# Side-chain choices in a minibinder against a Mor family protein

The target is a Mor transcription activator family protein from Nitrosomonas, possibly a single domain of it.

Target sequence: MTSDINISLLPKTLQEIAQEIGISDTLKLVRHYGGTSVYIPRKLKVGHELIAVLGIDSATKICEKFGGYDRIEIPKAQMLTLELRNIEILNDKKVLSRSKVARKYGLTERQISKILHRNKHPQVIEQPALF

Starting minibinder: SMRRELEKAIEELIRLAREDPELAEYVEAGEIVRRMLEKEGDKMSQKEKEILLLIVLIQIEEVKRQLAEAAANQ

The two are predicted to dock like this:
């Protein structure tokens, strides 16, 4: 049984990377590339920056699973803070009016409507998802 | 347990972020995850808790970076 909190609204790419290379190496990726876009090559060449950042084993896994797509946007901590707030807003809207949610979070009703609209149906991430 | 690890990480985030009022957004992020865990923790899968732990750990690293930067710039 899943929770009422829709965790899938968090960046799917980050979740899938963590599943492949683990939390520790995903932290290294975010530390190095957070807030930027990174190209994951289909073939990993000797001396590639990903090897220096992740080590050969995780760099190989990420290239095998995710390689050959366009650039991947890597979130940074501040963006994740906003995503957490938006998840909480969506949950509160299940039991509170739009105006009450707006007051609780210090936002306008228009801003709340935008958040609800973007997340009413699971969306294709604006950048291509790795899958 | 994963829940215990997540609770410890949340407390560490909040403790660190409270050292500097400019990091208030990270206090709020920690409180959001705490509320999620308190409300829904019994229903969360192990995988869902792991993703929240990842997010909290990312925020701890950023808070530590900003605290270190602030100390170096005094």
């Amino acid at each position: 049984m899943t929770s009422d909190i829709n965790i899938s609204l968090l960046p799917k790419t980050l979740q899938e990377i963590a599943q492949e290379i683990g939390i520790s190496d995903t932290l290294k990726l975010v530390r190095h590339y957070g807030g930027t876009s990174v190209y994951i090559p289909r073939k990993l060449k000797v001396g590639h920056e990903l090897i220096a950042v992740l080590g050969i084993d995780s760099a190989t896994k990420i290239c095998e699973k995710f390689g050959g797509y366009d650039r991947i946007e890597i979130p940074k901590a501040q963006m994740l803070t906003l995503e957490l707030r938006n998840i909480e807003i969506l949950n509160d809207k299940k039991v509170l009016s739009r105006s009450k949610v707006a007051r609780k979070y210090g936002l306008t009703e228009r801003q709340i409507s935008k958040i609800l609209h973007r997340n009413k149906h699971p969306q294709v991430i604006e950048q291509p998802a790795l899958f | 347990s994963m829940r215990r690890e997540l609770e410890k990480a949340i407390e560490e985030l909040i403790r660190l972020a409270r050292e500097d009022p400019e990091l208030a957004e990270y206090v709020e992020a920690g409180e959001i995850v705490r509320r999620m865990l308190e409300k829904e923790g019994d229903k969360m899968s192990q995988k869902e808790k792991e993703i929240l732990l990842l997010i909290v750990l990312i925020q701890i690293e950023e808070v530590k970076r900003q605290l270190a930067e602030a100390a170096a710039n005094q």

All structures and binding effects described here are computed predictions, not laboratory measurements.

1. With V33I and L54I, the binder is predicted to bind worse than the starting design. In its helix 2, residue 33 moves from the target's Leu84 to Thr81. In helix 3, Leu54 lies against target Leu14, Thr26 and Leu27, whereas isoleucine keeps only Leu27. Branching nearer the backbone may suit this patch less well, but the pose also shifts, and neither substitution is tested alone.

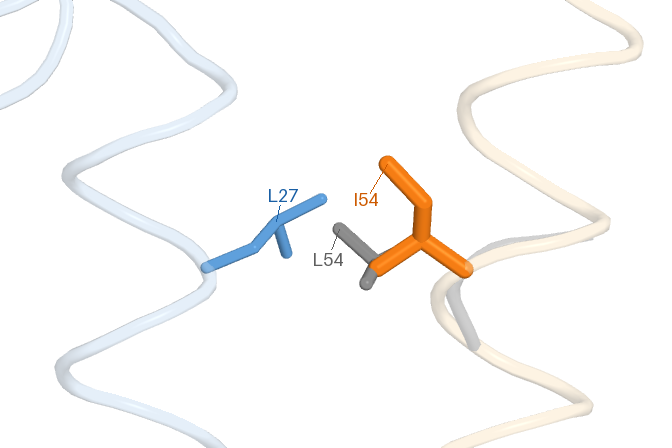
L54I beside target Leu27, with the old binder laid onto the new pose; the old side chain is gray, the new one orange and target residues blue. These views use one predicted model apiece and draw its polar contacts as dashes; the text follows the consensus of the predictions, so the two can differ.

2. E28R and E40D, both in helix 2, are predicted to stabilize the complex. The original glutamates sit near like charges, Glu28 by the target's Glu88 and Glu40 by its Asp4. Neither replacement touches the target steadily, so relief of repulsion plausibly outweighs the loss of Glu40's hydrogen bond to the Asp4 backbone and its contact with target Ile5. This design becomes the current lead.

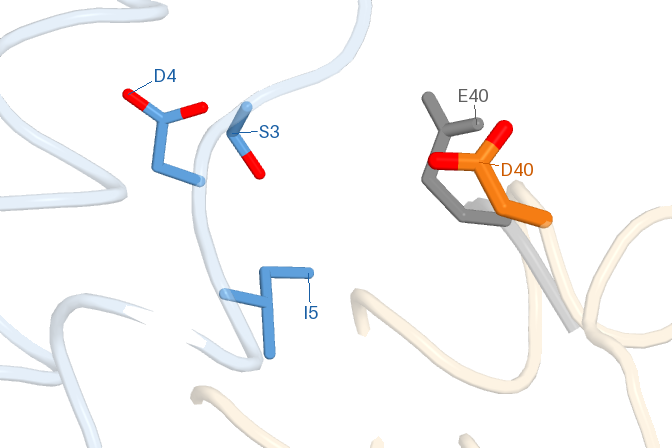
E40D near target Ser3, Asp4 and Ile5.

3. Adding Q46R and Q59L in helix 3 improves the modelled interface. Binder position 46 has no stable contact before or after. Gln59 only grazes the target's Ala77, Leu80, Thr81 and Leu84, while leucine settles against Ala77. A nonpolar side chain probably suits this largely hydrophobic surface, although its share of the gain is not isolated. Both substitutions join the current lead.

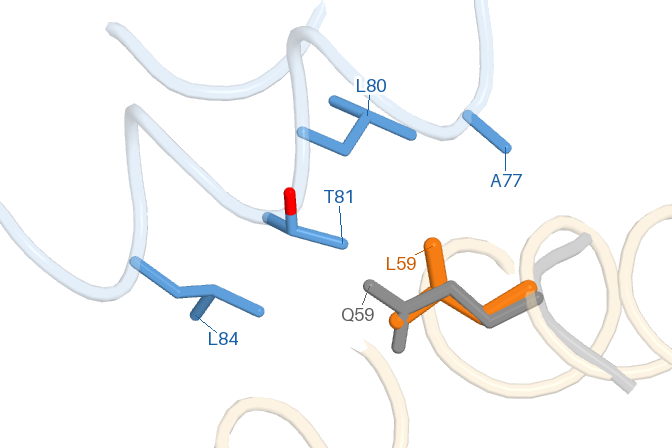
Q59L with target Ala77, Leu80, Thr81 and Leu84.

4. E25Y with L57F leaves predicted affinity about the same. Binder Tyr25, like the glutamate before it, only brushes the target. Phe57 retains the contact with target Leu27 and adds Ile23, but binder Arg28 now approaches the like-charged target Arg85. These effects may offset each other, and the current lead stands.

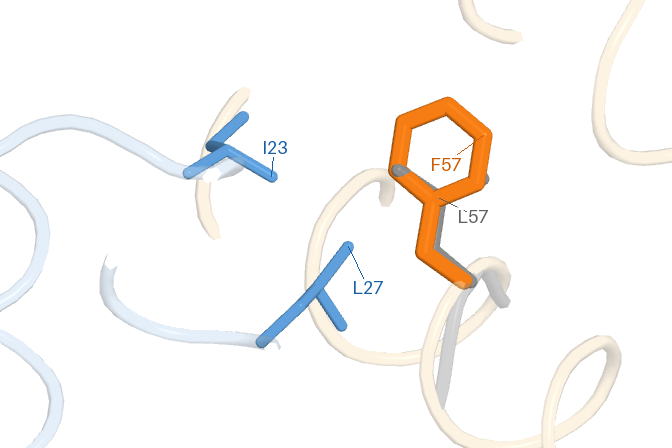
L57F beside target Ile23 and Leu27.

5. I58P and L59A are predicted to destabilize the complex greatly. Binder Ile58 rests on the target's Val30, Ala77 and Leu80; proline keeps only Val30 and picks up Ile74. Ala59 hardly reaches target Ala77, and the pose shifts. The pair removes hydrophobic bulk, and proline, which cannot donate a backbone hydrogen bond, probably strains helix 3. Neither is kept.

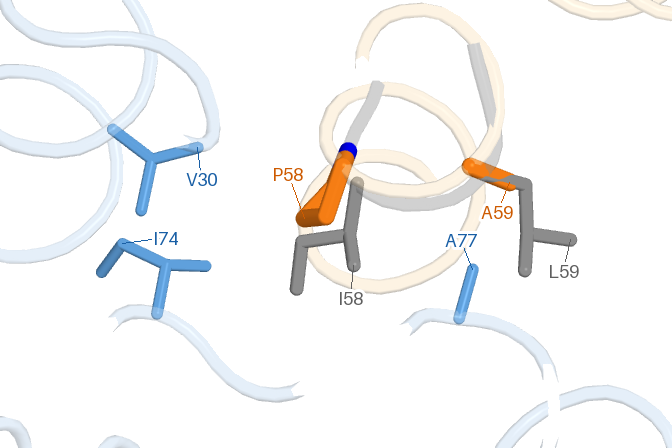
I58P and L59A with target Val30, Ile74 and Ala77, the old binder laid onto the new pose.

6. E61K alone makes predicted affinity far lower. Glu61, in helix 3, forms a salt bridge with the target's Arg31, whereas lysine lies against target Gly34 instead. The likely explanation is that charge reversal both removes an attraction and makes the neighbourhood of Arg31 repulsive. The current lead retains glutamate.

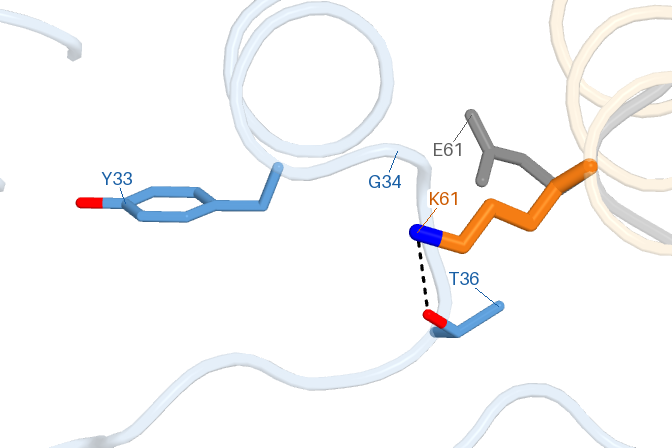
E61K with target Tyr33, Gly34 and Thr36, the old binder laid onto the new pose.

7. With L59I and E61I, the modelled interface is essentially as good as the current lead's. Binder residue 59 trades the target's Ala77 for Thr81. Ile61 gives up the salt bridge but packs against target Leu27 and Arg31, whose side chain has a nonpolar stem. Packing can apparently stand in for the charge pair, at least alongside Ile59. The lead is unchanged.

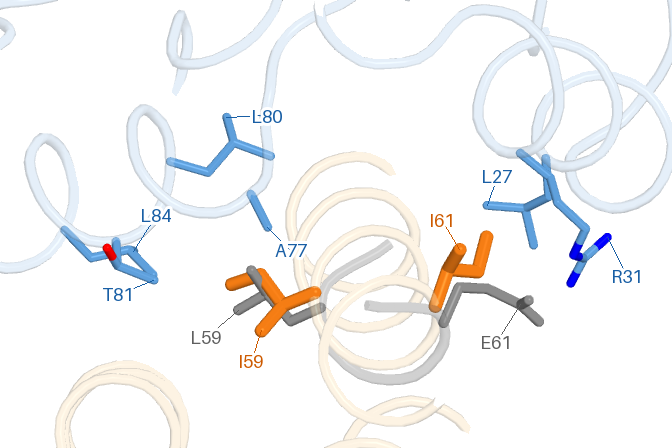
L59I and E61I among target Leu27, Arg31, Ala77, Leu80, Thr81 and Leu84.

8. The design carrying V33D and K47N is predicted to bind far worse. It yields no reliable pose, so its contacts cannot be read. In the current lead, Val33 covers the target's Leu84, while Lys47 merely skims target Gln19. Placing a charge against leucine is the likelier cause, though the two substitutions are not separated. Both are dropped.

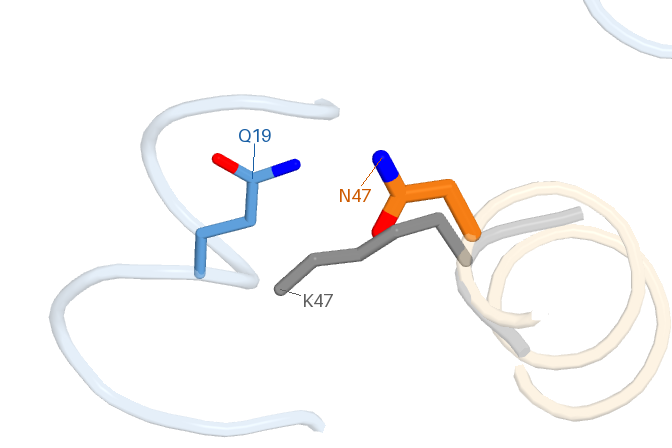
K47N near target Gln19, with the variant laid onto the earlier design's pose.

9. E25K and D40T bring no appreciable change in predicted affinity. Binder residue 25 grazes the target's Gln78 and Thr81 with either charge, and Thr40 makes only glancing contact with target Ser3 and Ile5. Both positions seem peripheral, and the current lead stays.

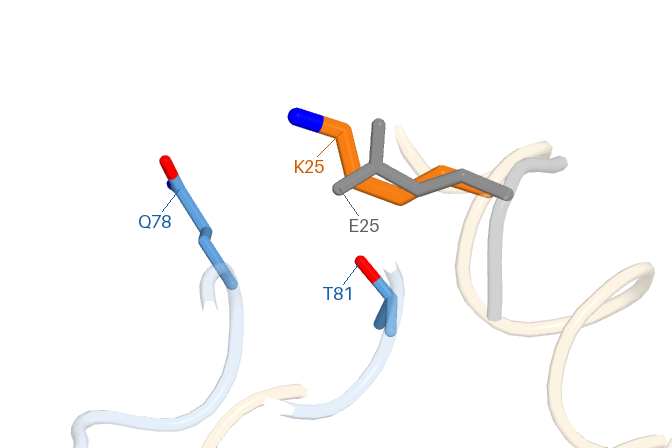
E25K near target Gln78 and Thr81.

10. With A29Y and L52V, the modelled interface deteriorates sharply. In helix 2, Ala29 sits against the target's Thr81; tyrosine adds a hydrogen bond to that residue's backbone and reaches target Leu84 and Arg85. However, binder Ile32 loses Leu84, suggesting that the ring crowds its neighbour. Residue 52 touches the target only lightly in either form, though valine is less favorable in a helix. The cause remains uncertain, and the pair is set aside.

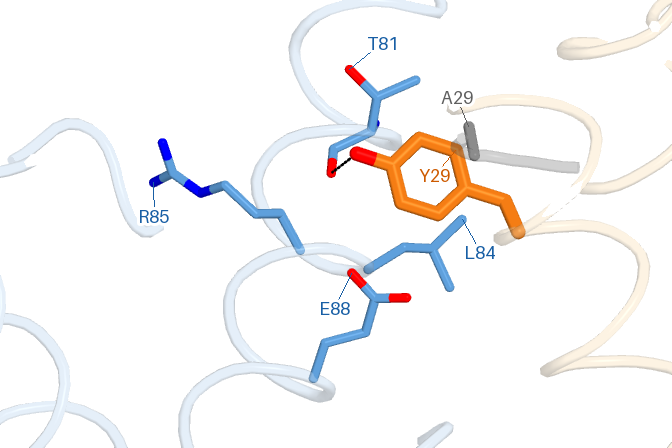
A29Y with target Thr81, Leu84, Arg85 and Glu88.

11. L54I combined with L59W is predicted to destabilize the complex. Binder residue 54 keeps the target's Leu10 and Ile23 but loses Thr26 and Leu27, a narrowing like that in design 1. Trp59 hydrogen-bonds to the backbone of target Ala77 and spreads over Leu80, Thr81 and Leu84. Meanwhile, binder Val33 leaves Leu84, and binder Arg35 loses its salt bridge to target Glu88. The large ring may gain its contacts at the expense of helix 2. The current lead is retained.

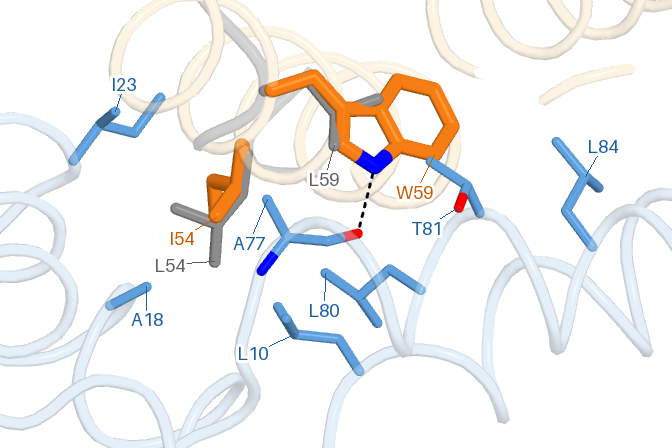
L54I and L59W with target Leu10, Ala18, Ile23, Ala77, Leu80, Thr81 and Leu84.

12. E25R and D40P are predicted to bind about as well as the current lead, which stays in place. Binder Arg25 leans on the target's Gln78 without evident benefit, and residue 40 still has no lasting contact. Proline may be tolerated because this position lies toward the end of helix 2.

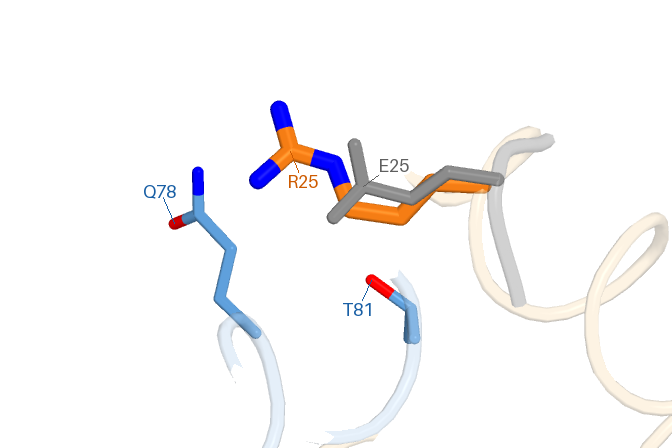
E25R beside target Gln78 and Thr81.

13. Predicted affinity is much lower with L53P and E61K. Binder Leu53 loses its contact with the target's Ile23, the bridge to target Arg31 disappears, and neither new residue engages the target steadily. Proline may distort helix 3, but E61K alone causes a large predicted loss in design 6, so the proline's cost is unknown. Neither is carried forward.

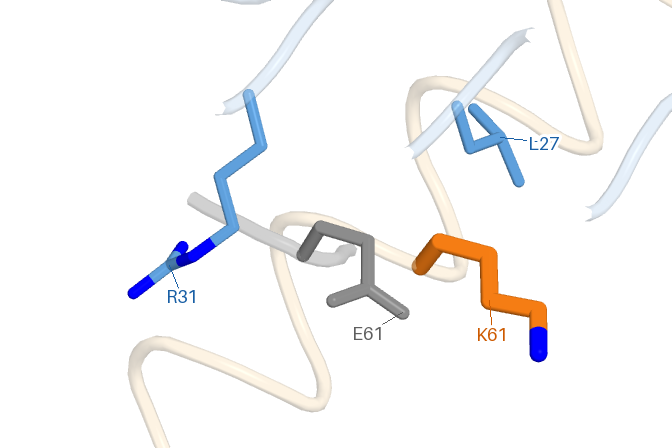
E61K near target Leu27 and Arg31.

14. The single substitution I51F is predicted to bind better. In helix 3, Ile51 touches the target's Asn6 and Gln15, whereas phenylalanine reaches Ile7, Leu10, Pro11, Leu14 and Gln15. Binder Leu52 and Leu54 also gain target Ile7 and Leu14, respectively, and binder Glu25 forms a hydrogen bond with target Gln78. The ring appears to fill a hydrophobic hollow while helping its neighbours pack. This is the new current lead.

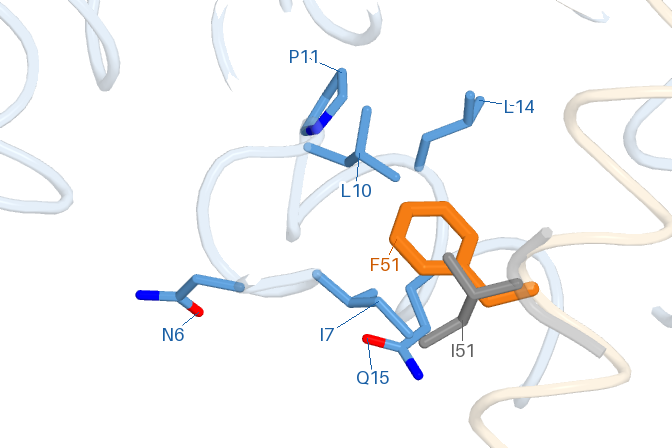
I51F among target Asn6, Ile7, Leu10, Pro11, Leu14 and Gln15.

15. E62L is predicted to destabilize the complex severely. Glu62, in helix 3, rests on the target's Ala77, and leucine touches both Ala77 and Gln78. Yet binder Tyr26 and Leu59 lose Ala77, and the hydrogen bond from binder Glu25 to Gln78 breaks. Leucine seems to disturb a closely fitted cluster, although the contacts may not explain the full size of the loss. Glutamate stays.

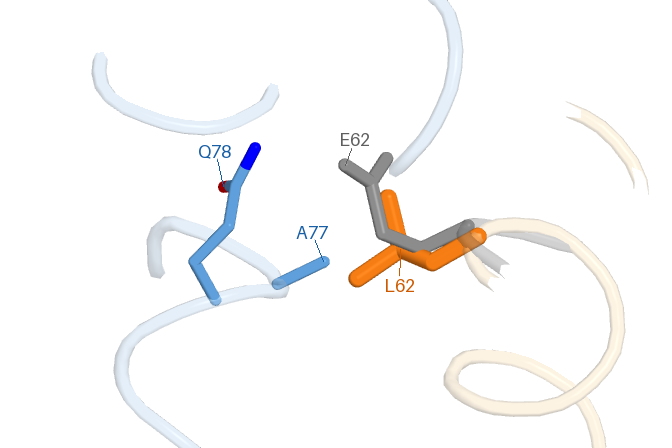
E62L beside target Ala77 and Gln78.

16. With F51M, the modelled interface deteriorates. Methionine keeps the target's Leu10 and Gln15 but loses Ile7, Pro11 and Leu14, and binder Leu54 lets go of target Leu14 and Ile23. Since methionine and isoleucine are both nonpolar, phenylalanine's advantage probably comes from its broad, rigid ring. The current lead keeps Phe51.

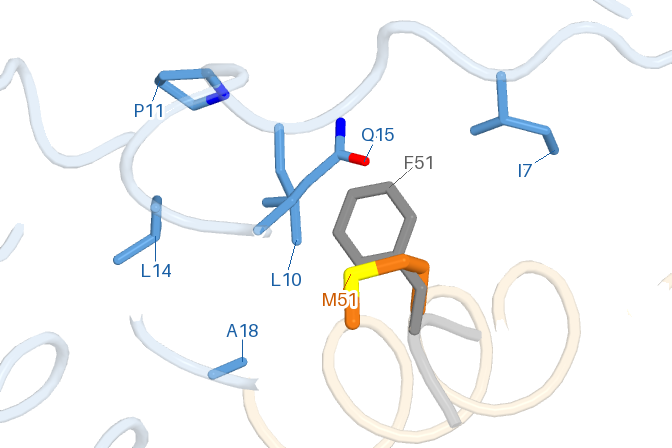
F51M with target Ile7, Leu10, Pro11, Leu14, Gln15 and Ala18.

The best design overall is design 14, which carries E28R, E40D, Q46R, I51F and Q59L. It is predicted to bind far better than the starting design, and its interface is modelled with confidence.

Final sequence: SMRRELEKAIEELIRLAREDPELAEYVRAGEIVRRMLEKDGDKMSRKEKEFLLLIVLILIEEVKRQLAEAAANQ

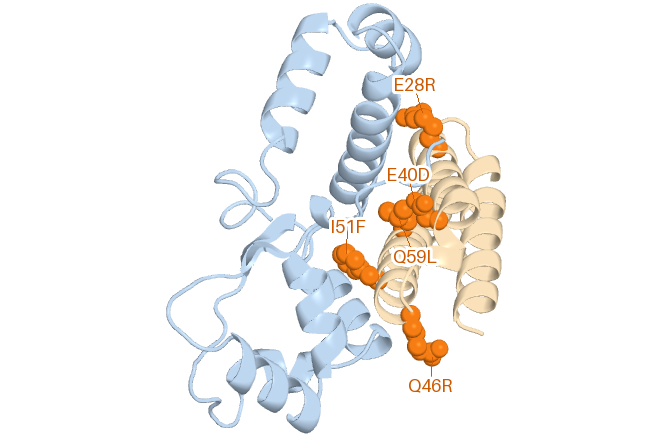
The whole final complex, with the target pale blue, the binder pale orange and side chains that differ from the start as orange spheres.

The predictions favor a hydrophobic face on binder helix 3. Phe51 supplies an aromatic ring for the target's Ile7, Leu10, Pro11 and Leu14, and Leu54 spans target Leu14, Ile23, Thr26 and Leu27. Binder Ile58 covers target Val30, Ala77 and Leu80, with a medium-sized aliphatic residue at 59 beside Ala77 and Thr81. In helix 2, they favor keeping a small Ala29 against target Thr81 and nonpolar Ile32, Val33 and Met36 over target Leu84.

Around this core, the preferred model pairs binder Arg35 with target Glu88 and binder Glu61 with target Arg31, although isoleucine at 61 appears tolerable. It keeps Glu62 and does without the glutamates at binder positions 28 and 40, which sat near target acids. Positions 25 and 40 otherwise accept varied side chains.

The clearest things to avoid, by prediction, are lysine at binder position 61, leucine at 62 and giving up the ring at 51. Paired substitutions also caution against proline within helix 3, aspartate at 33, isoleucine at 54 and large rings at 29 or 59. On this target, added contacts appear to help only when the surrounding packing survives.